Substitutions in a minibinder against a Pisolithus heterokaryon incompatibility domain-containing protein

Target sequence: MKLLNVEAVLDQDKGITHARPEIITELDDQTTRYAILSHRWGAEVSYEEMIGLMKMEEHEREEIRQRQGYRKIIKSCEQAMKDGYKWLWNDTCCIDKRSSSELSEAINSIFRWYRNAQVCYTYLHDLDRPTLPPR

Starting binder, 76 residues: QLLKAFKFSPAREFKKDEGSEEEFEKMGDFIAEMPSKHSGEDLEELYEIVADIFKKAIEEGLTVKEILAELAEALQ

The two are predicted to dock like this:
Amino acid sequence: MKLLNVEAVLDQDKGITHARPEIITELDDQTTRYAILSHRWGAEVSYEEMIGLMKMEEHEREEIRQRQGYRKIIKSCEQAMKDGYKWLWNDTCCIDKRSSSELSEAINSIFRWYRNAQVCYTYLHDLDRPTLPPR
Amino acid sequence: QLLKAFKFSPAREFKKDEGSEEEFEKMGDFIAEMPSKHSGEDLEELYEIVADIFKKAIEEGLTVKEILAELAEALQ
């Protein structure tokens, strides 16, 4: 599976570009500790957009950085770093959806990828517990 | 909106007793066959349907049986 390097993504977002050429790495879900981001679809960032971000013109990069999906990736990476995870999976930018073989693999494997994750981050209004009984 | 963190637990959403293990494998097999058995549909659209069901399963705490029912309904 493709996984975001949490530290590399955050460094890239801060404009630190040396020493981390790749923000996405192919790793084995059975031997790698990783977090999963589960979130509702909105203005998302594709695989191609994420890996090409540093090669884009500034105005193109800034348009992507303003997307809700990009901001959620950054917030999830920040949380993952605090929790001690090096790797994050996101179902939009960690799958090259132009590739039929990757789409097929993702469909075949998504259940296992959620199961093998160490933690699932979610970013939803509905997970604000509007009223939990006092204990 | 705050980012929430929790460990995805198969015992909570996907039971791990002997019956649940069999249902777990059946769901894996069902999902694995979708790309090859689905004619005339975009694989990207198929993935989005499947991914949305797993997002719902996490949010609502669906069982393996409920996930299978959602998949069967969405992919008719």

The site includes a target helix running through L103, I107, F111 and Y114, a strand around C120 to L124, and loops carrying H39, R40, D91 and K97. The binder sets two helices against this surface, while its N-terminal loop and strand lie near the target strand. All structures and binding outcomes here are computational predictions, not experimental measurements.

Variant 1. F6Y+F8V makes no appreciable difference to the calculation. Both phenylalanines of the binder strand only graze the target. Y6 now rests on target Y123, and V8 on V119 and Y121, while binder K55 leaves target H39. The added packing brings no net benefit, and the starting design stays.

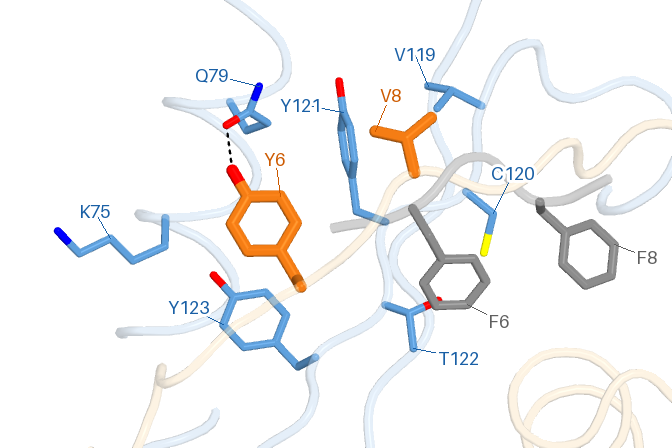
F6Y+F8V near target V119, Y121 and Y123, with old side chains gray, new ones orange and target residues blue. Throughout, dashed lines are the polar contacts of just the one model drawn; only those that persist from model to model count as bonds in the text.

Variant 2. The calculation is indifferent to K4L+K7R, and neither substitution is kept. In the N-terminal loop, L4 trades a glancing contact with target D128 for packing on L124. R7, like the lysine before it, only brushes the target strand.

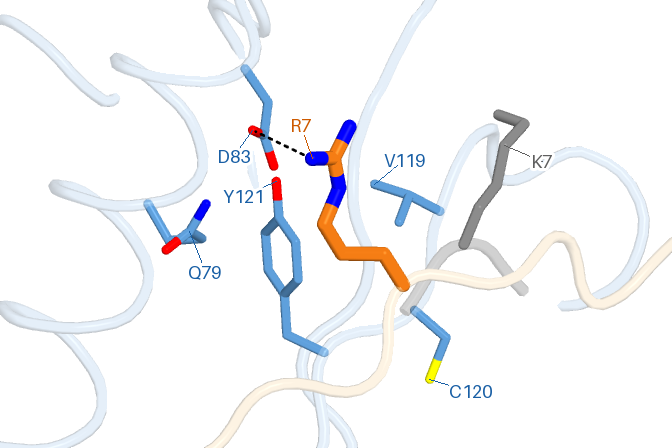
K7R with target V119, C120 and Y121.

Variant 3. L3E+F6E is favored by the calculation and becomes the best design so far. Loop position 3 gives up packing on target Y123 for a hydrogen bond to Q68. E6 lies against target L124, where phenylalanine had only skimmed T122, and binder A51 gains contact with target W41. Polar side chains may suit this stretch better than greasy ones, but the two contributions cannot be separated.

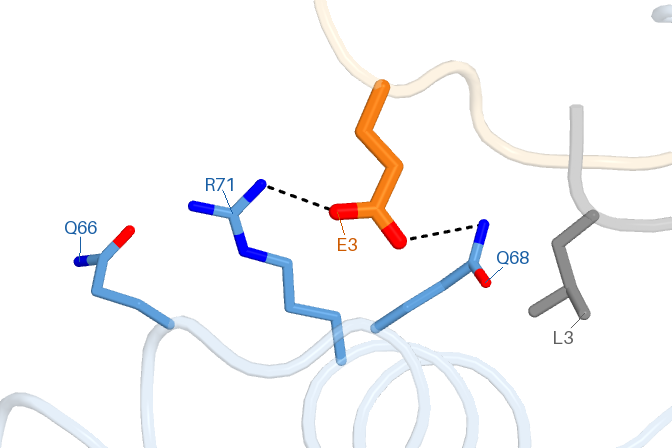
L3E with target Q66, Q68 and R71.

Variant 4. The calculation strongly disfavors F8I+I31D. I8 gains packing on target C120 and T122 and a backbone hydrogen bond with C120. In the first binder helix, however, I31 had touched target I107, N108 and F111, and D31 retains only N108. Placing a carboxylate beside a nonpolar patch is the likelier cost.

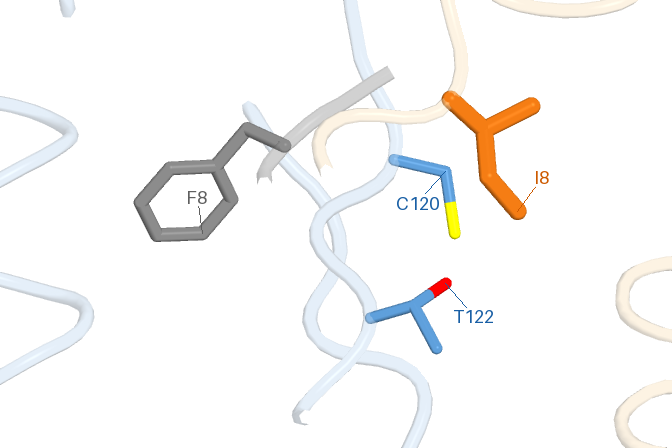
F8I with target C120 and T122.

Variant 5. E3R+L43K is disfavored by the calculation. R3 loses the hydrogen bond to target Q68 and finds no lasting partner. In the second binder helix, L43 had packed on target S100 and L103; K43 keeps L103 and hydrogen-bonds to S100 and S104. The pose shifts, and binder Y47 loses packing on target D91. The new hydrogen bonds may not repay the cost of bringing a charge against L103.

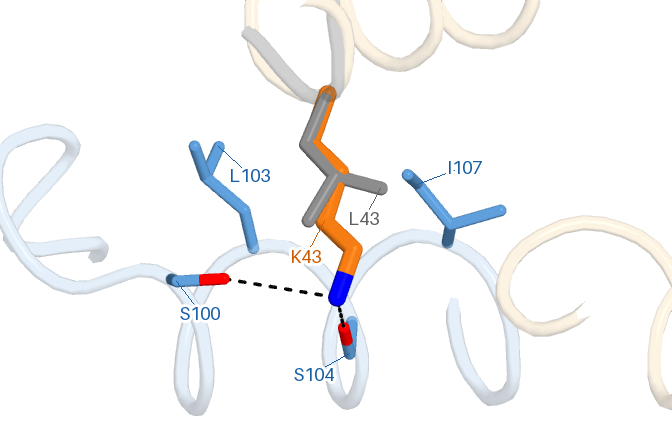
L43K with target S100, L103, S104 and I107.

Variant 6. With A11P+F24W, the calculated outcome is essentially unchanged. Loop residue P11 barely reaches the target strand, and W24 in the first helix covers target F111 and R115 just as phenylalanine did. Binder F14 loses target F111, and binder E48 and A51 lose W41. The pair is not retained.

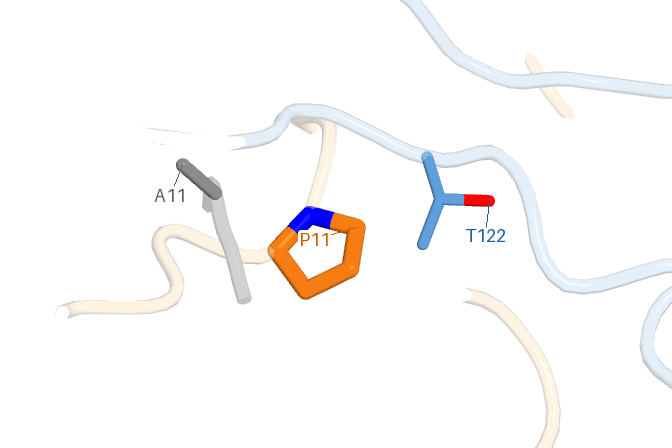
A11P with target T122.

Variant 7. K7R+G28A is neither favored nor disfavored by the calculation. Where K7 had no stable contact, R7 forms a salt bridge with target D83 and packs on Q79, V119 and Y121. A28 loses the glycine's marginal contact with target F111. Binder E48 and A51 again leave target W41, which may offset the new bridge.

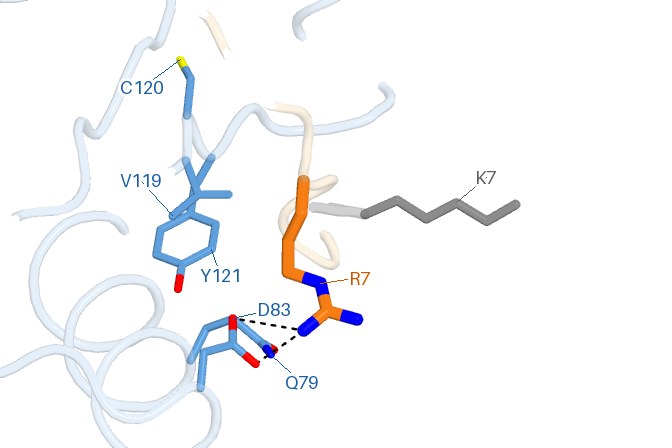
K7R with target Q79, D83, V119 and Y121.

Variant 8. The calculation rates E3R+K16L about level with the best design so far. R3 again forfeits target Q68, and the pose shifts. Binder loop residue K16 had sat near the like-charged target R115, whereas L16 packs on Y114. E3R is tolerated here, which points to L43K as the trouble in variant 5, unless K16L is masking a loss.

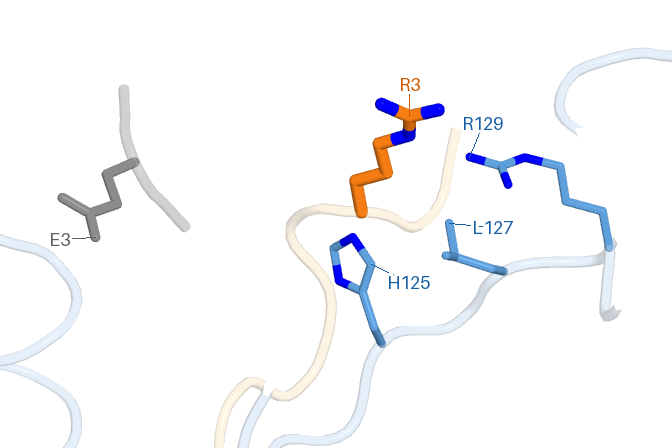
E3R with target H125, L127 and R129.

Variant 9. F8M+E48D leaves the calculated result much as it was. M8 has no persistent contact in the shifted pose, but F8 had hardly touched target T122. In the second helix, the shorter D48 preserves the salt bridge to target K97 and drops the packing on W41, which appears dispensable.

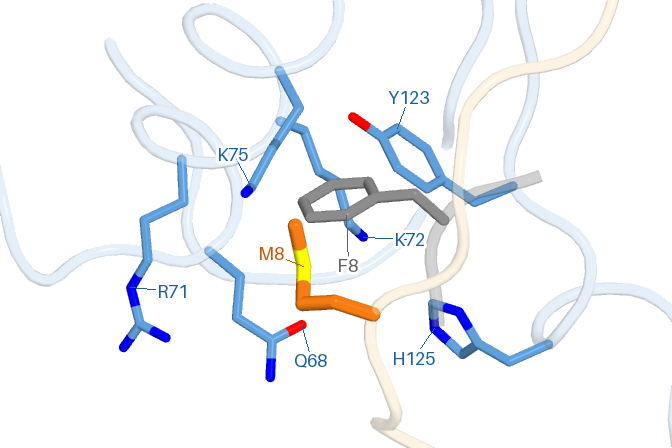
F8M with target K72, K75, Y123 and H125.

Variant 10. M27F+L43D+F54L is heavily disfavored by the calculation. F27 still meets target F111. D43 loses target S100 and puts a charge against L103, while L54 in the second helix holds I110 and F111 but no longer reaches Y114. Binder E48 also loses its salt bridge to target K97. The charge at 43 and the smaller side chain at 54 are both plausible causes.

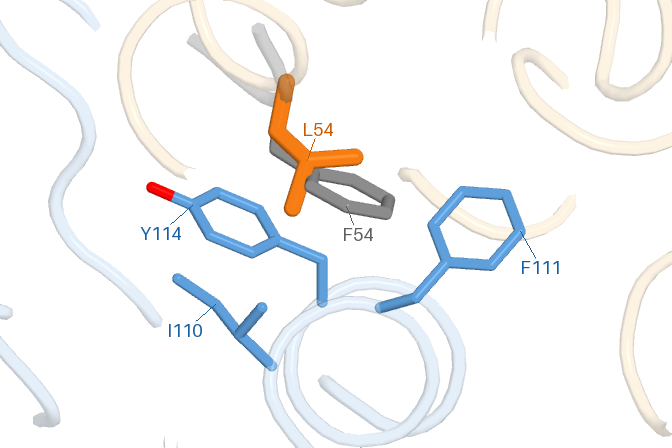
F54L with target I110, F111 and Y114.

Variant 11. The calculation disfavors M27L+F54Y. L27 stays on target F111, and Y54 touches I110, F111 and Y114 as F54 did, so the contacts do not explain the result. A hydroxyl may be awkward in this nonpolar pocket, or branched leucine may fit less well than flexible methionine.

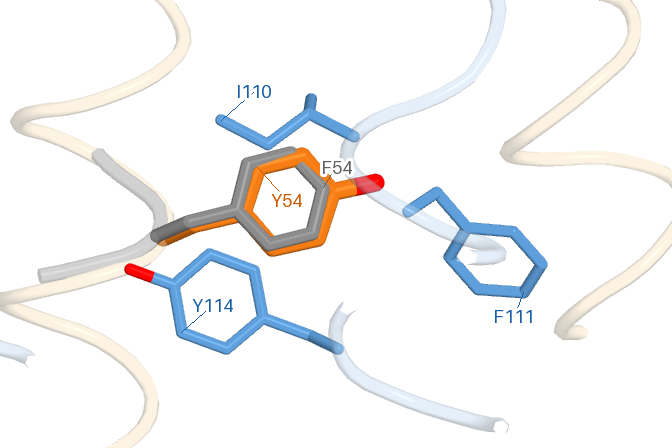
F54Y with target I110, F111 and Y114.

Variant 12. E21D+F24W+P35N is strongly favored by the calculation, and all three substitutions in the first helix carry forward. E21 had no steady partner, but D21 forms a salt bridge with target R115. W24 keeps target F111 and R115. P35 had simply packed on target S104, I107 and N108; N35 retains I107 and hydrogen-bonds to N108 and to both the side chain and backbone of S104. Removing proline may also relax the helix, and the pose shifts. Since F24W was part of a neutral pair in variant 6, the new polar contacts are the likelier source of the gain.

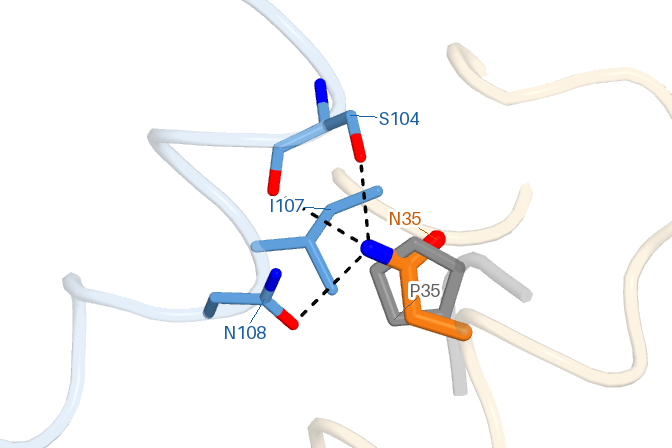
P35N with target S104, I107 and N108.

Variant 13. The calculation favors Y47F+I58V, making this second-helix pair part of the best design so far. F47 gives up the tyrosine's hydrogen bond to the target D91 backbone, keeps its packing on D91, I95, K97, L103, A106 and I107, and adds I110. V58 retains target Y114 and C120 and adds S38 and T122. Elsewhere, binder E6 gains a salt bridge with target K72. The smaller side chains may let the helix settle closer, though neither is tested alone.

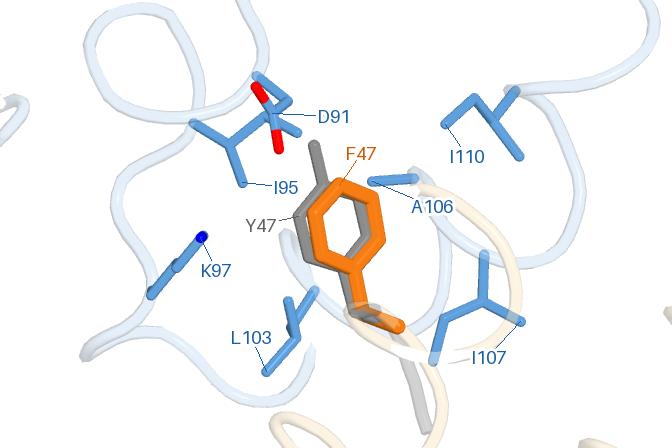
Y47F with target D91, I95, K97, L103, I107 and I110.

Variant 14. S9D+A11P draws no clear preference from the calculation. D9 loses the serine's backbone hydrogen bond with target T122 and its packing on T122 and L124. P11 goes from a faint contact to packing on target K75, Q79, Y121 and Y123. Binder K7 also loses its backbone bond to target L124, so new packing seems to substitute for strand pairing.

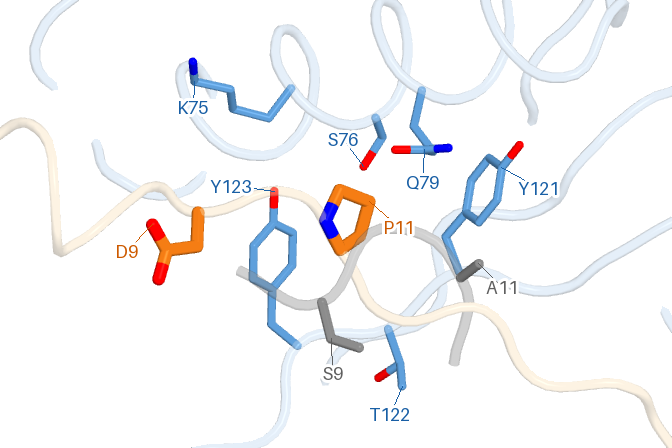
S9D+A11P with target K75, Q79, Y121, T122 and Y123.

Variant 15. For E6I+A11Y+L43F, the calculation shows no real change. I6 loses the salt bridge to target K72 and packs on K75 and Y123, while Y11 remains peripheral. F43 keeps target S100, L103 and I107 and adds S104. The pose shifts, with binder K7 pairing to target T122 instead of L124. Position 43 apparently accepts a larger nonpolar residue.

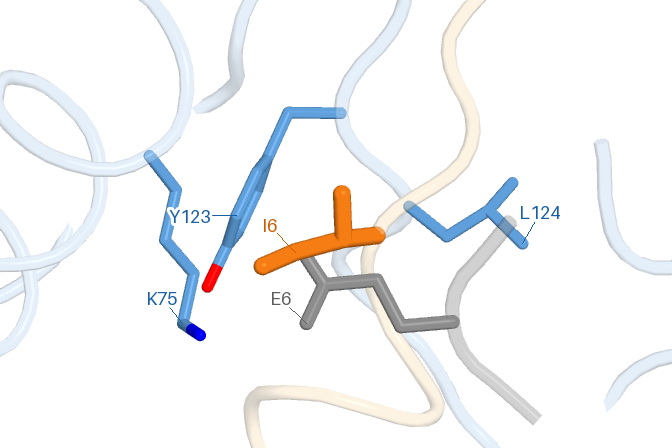
E6I with target K75, Y123 and L124.

Variant 16. S9V+F14N+A32P is sharply disfavored by the calculation, and no reliable complex emerges from which to read new contacts. Previously, S9 paired with target T122, loop residue F14 packed on Y114, and A32 grazed N108. Proline may disrupt the first helix close to binder I31 and N35, and losing the aromatic ring at 14 could add to the damage.

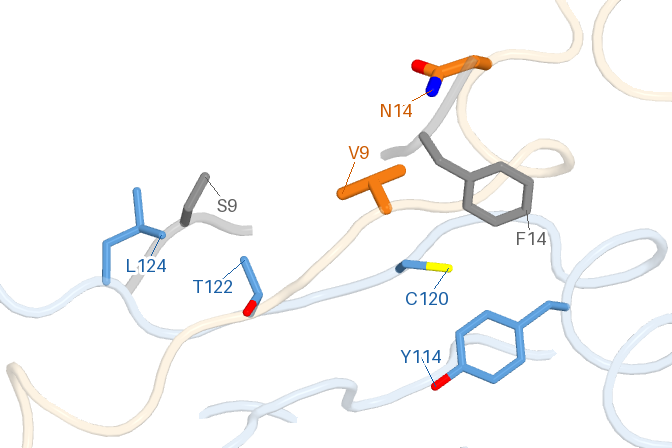
S9V+F14N laid onto the earlier pose, with target Y114, C120, T122 and L124.

Variant 17. The calculation treats Q1N+A51S as an even trade. Neither residue at the binder's N terminus engages the target steadily. S51 in the second helix turns a slight contact with target D91 and I110 into a hydrogen bond to D91, while binder E59 loses packing on target R40. The pair is not adopted.

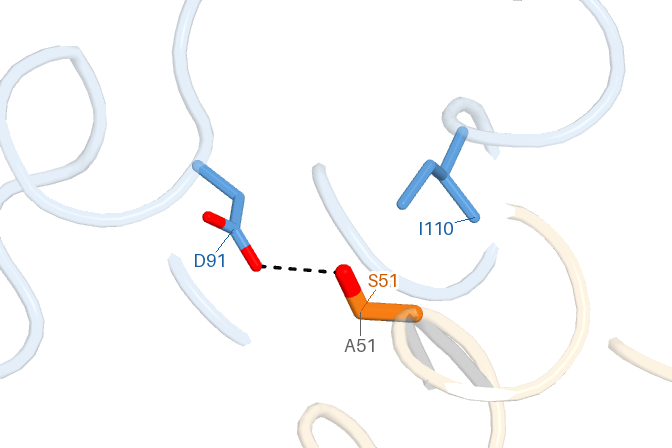
A51S with target D91 and I110.

Variant 18. Q1N+P10L is likewise neutral in the calculation. N1 remains unengaged. Loop residue L10 keeps the proline's contact with target Y121 but loses Q79, and binder R12 leaves target T122. These contacts seem to matter little.

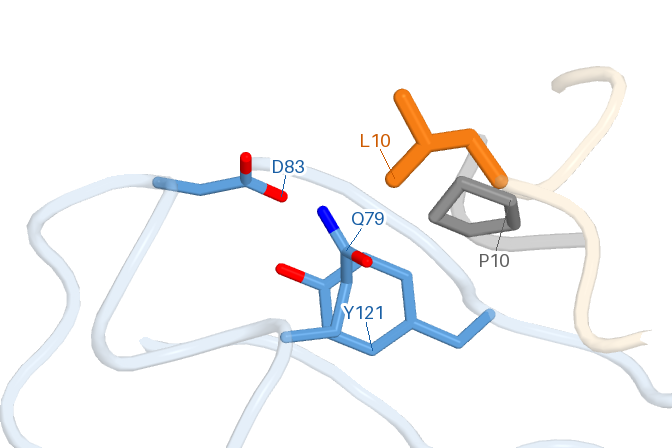
P10L with target Q79, D83 and Y121.

The best design overall is variant 13, which carries L3E+F6E+E21D+F24W+P35N+Y47F+I58V. It is strongly favored over the start, and its interface is predicted with confidence.

Final binder: QLEKAEKFSPAREFKKDEGSDEEWEKMGDFIAEMNSKHSGEDLEELFEIVADIFKKAVEEGLTVKEILAELAEALQ

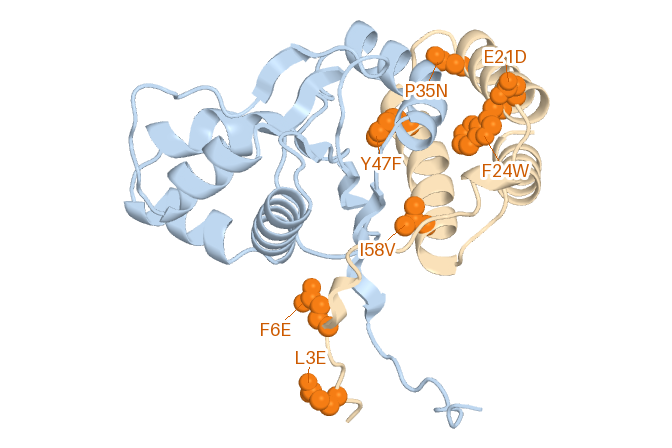
The final complex, with the target pale blue, the binder pale orange and the side chains that differ from the start as orange spheres.

The predictions favor a nonpolar core laid along target L103, I107, I110, F111 and Y114. On the binder, this means an aromatic ring at 24, methionine at 27, isoleucine at 31, leucine or phenylalanine at 43, and phenylalanine at 47 and 54, with a compact valine at 58. Around that core they favor matched polar partners: binder D21 for target R115, and N35 for S104 and N108. Binder K55 and E59 keep salt bridges to target D91 and R40. Because substitutions come in groups, these individual preferences remain inferences.

The binder's N-terminal strand pairs with the target strand through its backbone, but tolerates many side chains and changes of register, and extra contacts there do not reliably improve predicted binding. The changes to avoid are those found in disfavored variants: a charge at binder 31 or 43, replacing M27 and F54 together, and proline at 32 combined with the loss of S9 and F14.